# Editing a minibinder against a Methanocaldococcus ferredoxin

How does a small protein grip a surface where tryptophans and leucines lie beside lysines and arginines? It must cover the greasy groups without stranding charged ones away from water. This site on a Methanocaldococcus ferredoxin poses that problem to a 91-residue minibinder.

Target sequence: MSEDLPIIGKDALGRVIKDWSKKPWWGIDRKKIEWYPKINYDKCIGCGLCFITCANRVVFDWDKEKKKPVVARPYNCVVACTTCKKLCPVDALEFPDKEYMQKIIKENKLLAKAKEILKNHNLI

Starting binder: SDDDIEVEFEYPDDDGTLVVVARLNGKEISLKALKVLIQEMFKDDDFDADAEVKFDAGSNKVEVESDEIYDPDQVKNVLETVLMLMLAEED

Predicted starting complex, target first:
């Protein structure tokens, strides 16, 4: 399925950029899920670790003038992924909290979706 | 509930297999249902749909093992979400 995602370019490291906003997540339009890093530029030291590590989704670009990352493709972020935050040496990356994910689950009726999947497998 | 689920990470060992562990504090779960929901959620992000899912009732541990997933946070979120869904269904 991701093999059919449109390629929208290559980044400065030669990594292929696909538009993940075109693929739903559990039937939910990814643009309706605001799960992506926000950079606190007062803390950011410009080490580039987040830009380098996000190699498959390529959420970040690099701003050569400011020598800092930019969140260029927020909806390419894997829902609930926080890898870049864990790697950041100064904890400059912020994500939504657990309560936000519970809201997404409730508002999009993911429990009903899960029950439907299980019924289709004859498990309930 | 959140009180009944604890998730820990075990980073890949020498063979590169990622293991993510959740402890279920006395809850009973269907391994078949757990596997199905994890695999369906993995498909939407092109993660390893054939990841091994194991449950050890003696330790109350759920393990998700994959040689294609390199980041435990990606697996952790899926596992936590699926477990919340399965436990809410019992209520």
């Amino acid at each position: 399925m991701s093999e059919d995602l449109p390629i929208i370019g290559k980044d400065a490291l030669g990594r292929v950029i696909k538009d993940w906003s075109k693929k739903p997540w559990w039937g939910i339009d990814r643009k309706k899920i605001e799960w992506y890093p926000k950079i606190n530029y007062d803390k950011c030291i410009g080490c580039g670790l987040c830009f380098i590590t996000c190699a498959n989704r390529v959420v970040f670009d690099w701003d050569k003038e400011k020598k800092k990352p930019v969140v260029a493709r927020p909806y390419n972020c894997v829902v609930a992924c926080t890898t870049c935050k864990k790697l950041c040496p100064v904890d400059a990356l912020e994500f939504p909290d657990k309560e936000y994910m519970q809201k997404i689950i409730k508002e999009n009726k993911l429990l009903a979706k899960a029950k439907e999947i299980l019924k289709n497998h004859n498990l309930i | 509930s959140d009180d009944d689920i604890e998730v820990e990470f075990e980073y890949p060992d020498d063979d590169g297999t990622l293991v993510v562990v959740a402890r279920l504090n006395g809850k009973e779960i269907s391994l078949k249902a757990l596997k199905v929901l994890i695999q369906e959620m993995f498909k939407d992000d092109d993660f390893d749909a054939d990841a091994e899912v194991k449950f050890d009732a003696g330790s109350n541990k759920v393990e998700v093992e994959s040689d294609e997933i390199y980041d435990p946070d990606q697996v952790k979120n899926v596992l936590e979400t699926v477990l919340m869904l399965m436990l809410a269904e019992e209520d």

Every structure and outcome here is a computed prediction, untested by experiment. Each trial edits the current lead, initially the starting binder, and is compared with it. Edits come in pairs, so neither can be judged alone.

## F to A at position 47, N to M at position 77

Binder F47, in a loop, rests on target V78, while N77, in helix 2, meets target A80. Can they become alanine and methionine?

The pair is expected to hurt. No reliable binding arrangement emerges, so any cause, such as losing the ring against V78, is conjecture.

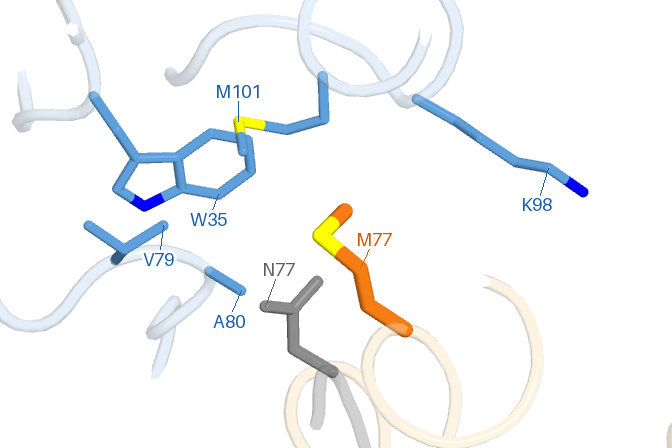
N to M at position 77 near target W35, A80 and M101, with the old side chain gray, the new orange and target residues blue. Here and below, any dashes link polar atoms that lie close in one sampled model; only those that persist from model to model count as bonds in the text.

## D to N at position 2, K to Y at position 32

The binder's loop residue D2 pairs with target K98 and hydrogen-bonds to Q102; K32, in helix 1, touches target L123. What if both lose their charge?

Predicted binding suffers. The model cannot place this binder with confidence, leaving the reason open.

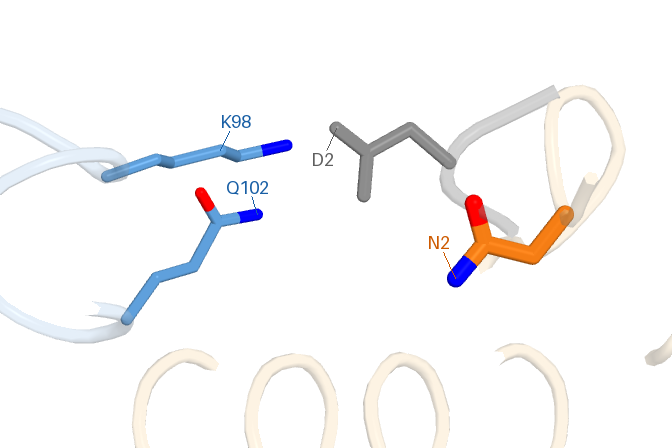
D to N at position 2, with target K98 and Q102.

## D to Q at position 44, P to A at position 72

In helix 1, D44 lies against target W25 and W26 and hydrogen-bonds to the W26 backbone. P72, in helix 2, has no stable target contact. What do glutamine and alanine bring?

Together they are expected to help, and both enter the current lead. Q44 keeps those contacts, while binder E40 gains target W26. A neutral amide may sit more comfortably beside tryptophans, and alanine may steady the helix.

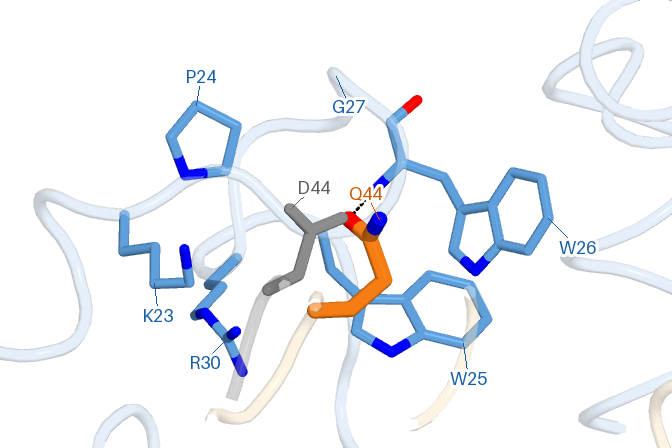
D to Q at position 44, with target W25, W26 and R30.

## Q to G at position 44, E to W at position 89

Q44 covers the target's W25 and W26, whereas loop residue E89 only grazes its L111. Can bulk move from one place to the other?

This is expected to hurt badly. W89 spreads over target L111, A114, K115 and L118, but G44 abandons both tryptophans and the W26 hydrogen bond, probably the greater loss.

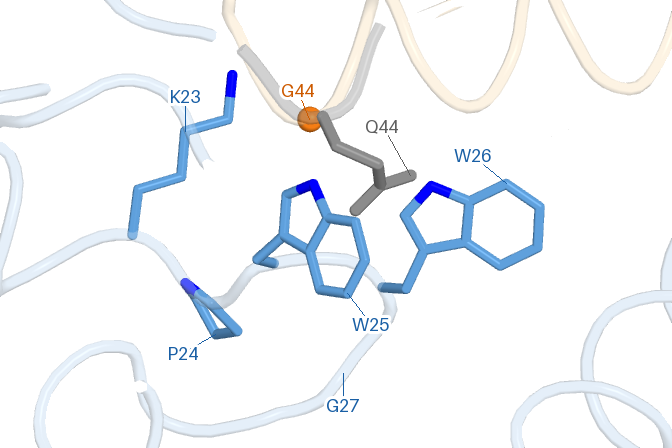
Q to G at position 44, with target W25 and W26.

## K to Y at position 43, Q to I at position 44

K43, in helix 1, brushes target K23, and Q44 bonds to the target's W26 backbone. Would greasier residues suit?

The prediction is that they hurt. Y43 reaches target M1 and I44 still covers the tryptophans, but isoleucine cannot make the W26 hydrogen bond, which may matter.

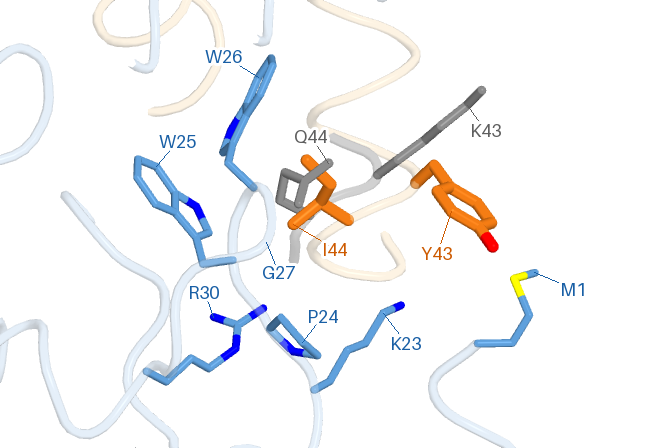
Q to I at position 44 and K to Y at position 43, with target M1, K23, W25 and W26.

## L to I at position 37, E to L at position 40

Along helix 1, L37 meets target A114 and L118, and E40 meets target W26 and I117. How do isoleucine and leucine fare among these nonpolar neighbors?

They are expected to hurt severely, and no dependable complex appears. Perhaps the patch needs leucine's particular shape at binder position 37.

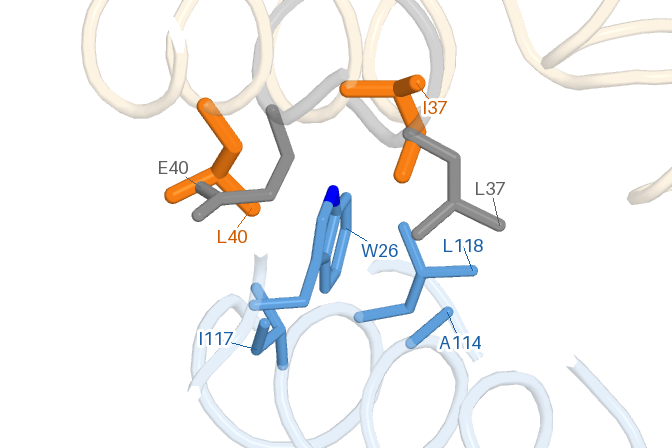
E to L at position 40 and L to I at position 37, with target W26, A114, I117 and L118.

## N to W at position 77, L to Y at position 85

N77 now hydrogen-bonds to the target's A80 backbone, and L85, also in helix 2, touches target L110, L111 and A114. Is there room for rings?

Expect this pair to hurt. W77 reaches target W35, D97, K98 and M101 but leaves A80; Y85 touches target I105 and L111. The added bulk may unseat the helix.

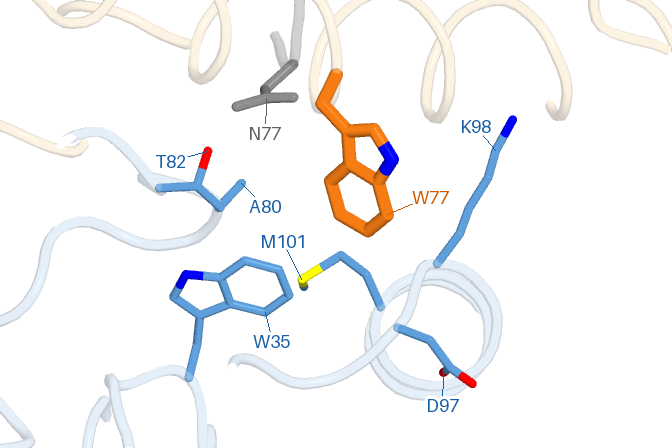
N to W at position 77, with target W35, A80, K98 and M101.

## D to L at position 46, L to F at position 85

Loop residue D46 leans on target W20, and L85 on the patch around target L110. What about leucine and phenylalanine?

Predicted binding falls sharply. F85 finds target W26, I105 and L110, but L46 holds no lasting contact, and binder D45 loses its salt bridge to target R30. Disturbing this polar stretch is a plausible cause.

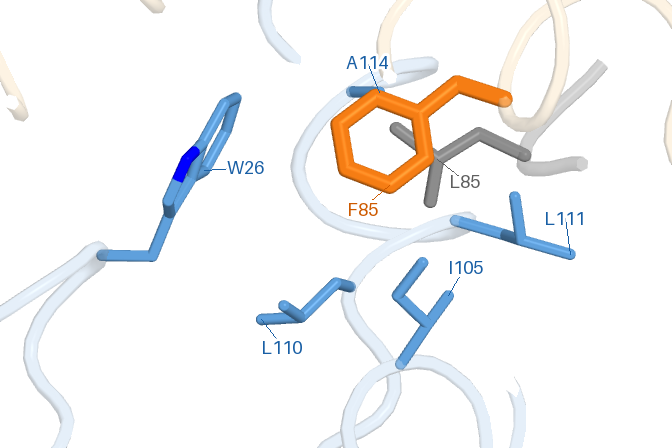
L to F at position 85, with target W26, I105 and L110.

## Q to A at position 44, E to N at position 89

Q44 spans target W25 and W26; E89 skims target L111. Will shorter side chains do?

Shortening them is expected to hurt. N89 still only skims L111, while A44 keeps W25 but loses W26 and its hydrogen bond, the likelier cause.

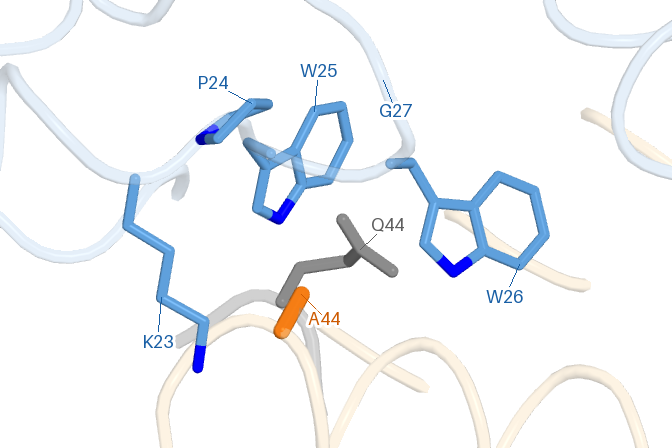
Q to A at position 44, with target W25 and W26.

## L to P at position 37, T to S at position 81

L37 sits on target A114 and L118, and T81, in helix 2, on target M101. Can proline and serine stand in?

The model expects them to hurt greatly and finds no trustworthy placement. Proline lacks a backbone NH and may disrupt helix 1, besides removing the leucine.

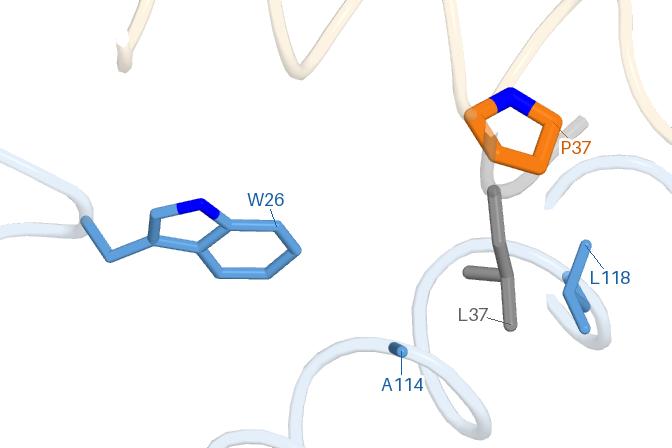
L to P at position 37, with target W26, A114 and L118.

## D to Y at position 45, E to I at position 89

D45, ending helix 1, forms salt bridges with target R30 and R57, while E89 hardly reaches target L111. What follows if both acids go?

The exchange should hurt, by prediction. The binder shifts, with Y45 on target W25, V78 and V79, and I89 on target Q102, I105 and K106. That packing apparently cannot repay the lost salt bridges.

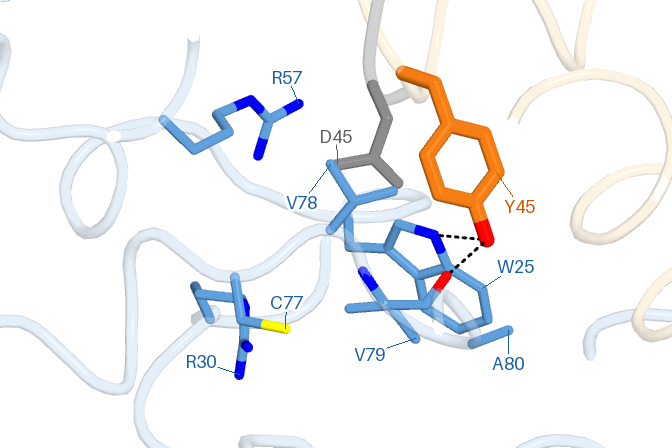
D to Y at position 45, with target W25, R30, R57 and V78.

## D to H at position 73, L to I at position 85

In helix 2, D73 touches target K86, and L85 touches target L110, L111 and A114. Do histidine and isoleucine fit?

These edits are expected to help and join the current lead. H73 adds target T83; I85 lies on target W26, I105 and L110. Phenylalanine reached the same residues, so contacts alone don't explain the gain, though a compact shape may fit better.

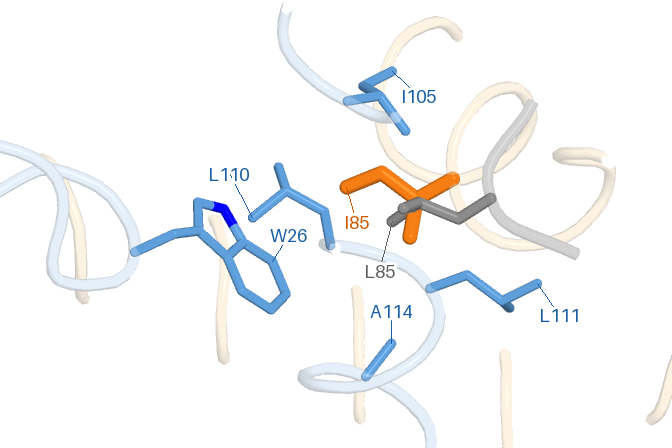
L to I at position 85, with target W26, I105 and L110.

## E to W at position 80, E to Q at position 90

E80, in helix 2, has no regular target partner, while loop residue E90 touches target L111 and pairs with K115. What do tryptophan and glutamine change?

Predicted binding is about the same, so the current lead stays. W80 gains target W35, A80, K98 and M101, while Q90 lets go. The effects may cancel.

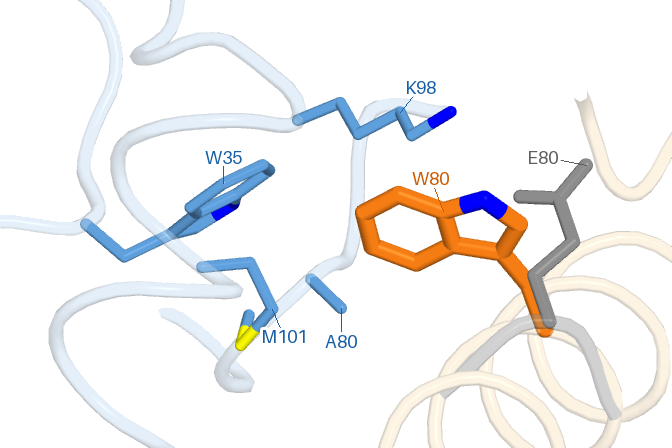
E to W at position 80, with target W35, A80, K98 and M101.

## D to E at position 45, D to K at position 67

D45 bridges target R30 and R57; loop residue D67 has no settled target contact. What comes of lengthening one acid and reversing the other's charge?

This is expected to help, and the current lead takes both edits. K67 stays clear of the target. E45 keeps the salt bridges and adds hydrogen bonds to target W25 and the V79 backbone, suggesting that reach pays.

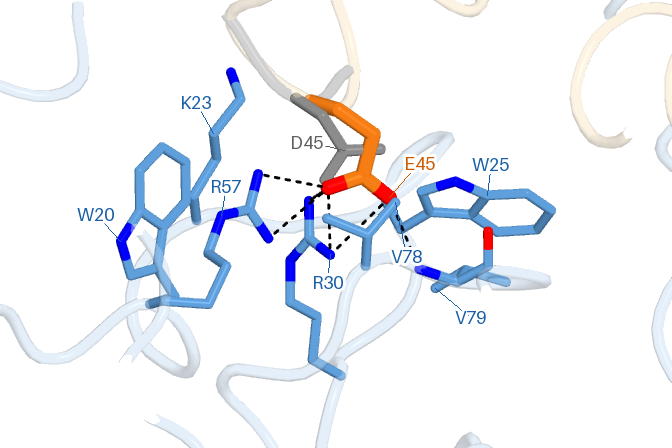
D to E at position 45, with target W25, R30, R57 and V79.

## F to D at position 47, T to L at position 81

F47 rests on target V78, and T81 now on target W25. How would aspartate and leucine do?

They are expected to hurt. L81 adds target M101, but D47 leaves V78 for target M1, S2 and K23, while binder D46 loses M1 and S2. The loop probably rearranges without its ring.

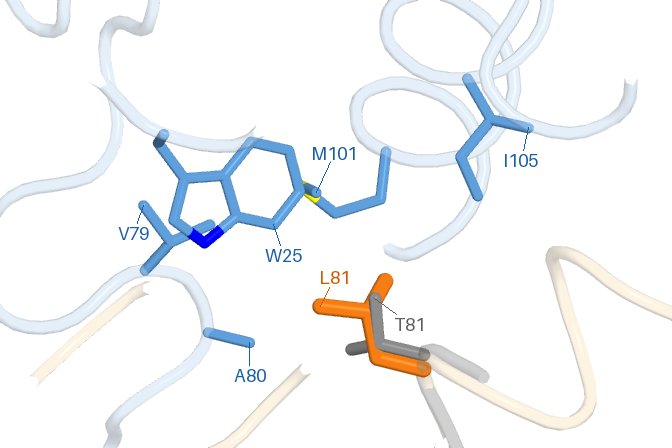
T to L at position 81, with target W25 and M101.

## Q to K at position 44, E to R at position 45

Q44 lies on the target's W25 and W26, and E45 engages its R30 and R57. Can both become positive?

The expectation is that this hurts heavily. All those contacts vanish, and R45 turns to target E3. Repulsion from the target's arginines is a likely reason.

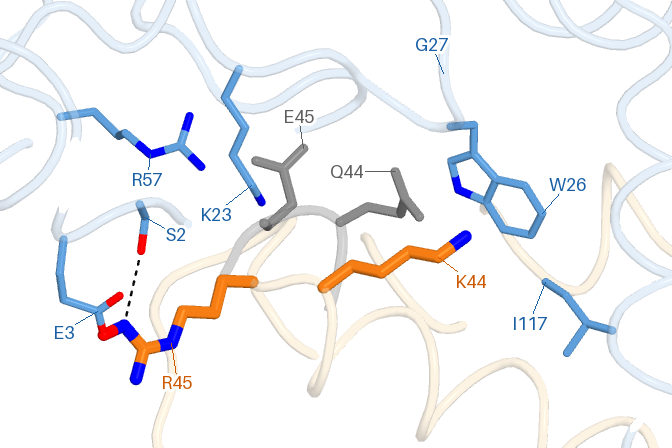
E to R at position 45 and Q to K at position 44, with target E3, K23, W26 and R57.

## D to P at position 46, F to D at position 47

D46 now bonds to the target's S2 backbone and pairs with its K23, while F47 covers target V78. Can the acid move along by one?

Moving it is predicted to hurt. D47 pairs with target R57 but leaves V78, and P46 touches target W20 and K23 without the polar bonds. Either loss could be responsible.

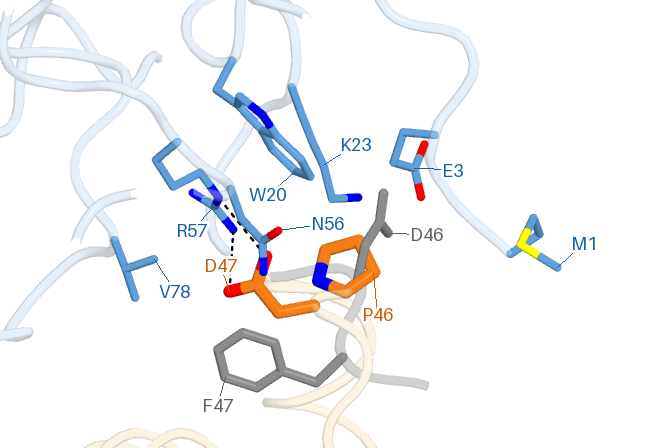
D to P at position 46 and F to D at position 47, with target W20, K23, R57 and V78.

## P to K at position 12, A to Q at position 33

P12, in a loop, has no persistent target contact; A33, in helix 1, touches target L118. What about longer, polar residues?

Here the edits are expected to hurt. K12 finds no partner, and Q33 keeps L118 while adding a hydrogen bond to the target's L123 backbone. These contacts don't explain the decline.

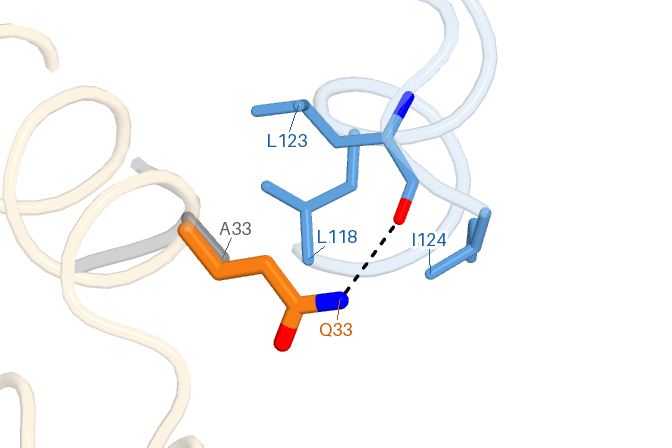
A to Q at position 33, with target L118 and L123.

## What this target wants

The best design carries Q44, E45, K67, A72, H73 and I85. It is predicted to bind far better than the start, with a confidently modelled interface.

Final binder: SDDDIEVEFEYPDDDGTLVVVARLNGKEISLKALKVLIQEMFKQEDFDADAEVKFDAGSNKVEVESKEIYDAHQVKNVLETVLMIMLAEED

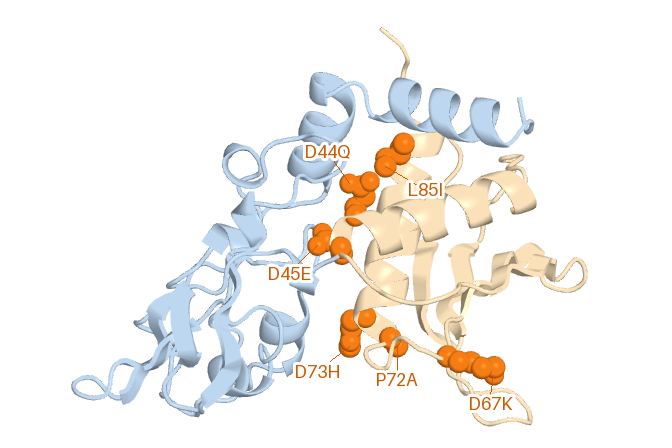
The final complex, with the target pale blue, the binder pale orange and side chains changed from the start as orange spheres.

The predictions favor a neutral, hydrogen-bonding side chain at binder position 44, against target W25 and W26, and a long acid at 45 for target R30 and R57. They favor keeping binder D46 near target S2 and K23, and F47 on target V78.

Nonpolar packing completes the modelled interface: binder A33, V36 and L37 around target L118, and a compact aliphatic residue at 85 against target W26, I105 and L110. Along helix 2, the favored design keeps N77 bonded to the target's A80 backbone and H73 against target K86.

With the caution that every edit had a partner, the predictions argue against tiny or purely greasy residues at binder position 44, positive charge at 44 and 45, replacing L37, and rings at 85. Extra contacts seem worthwhile only when the existing anchors survive.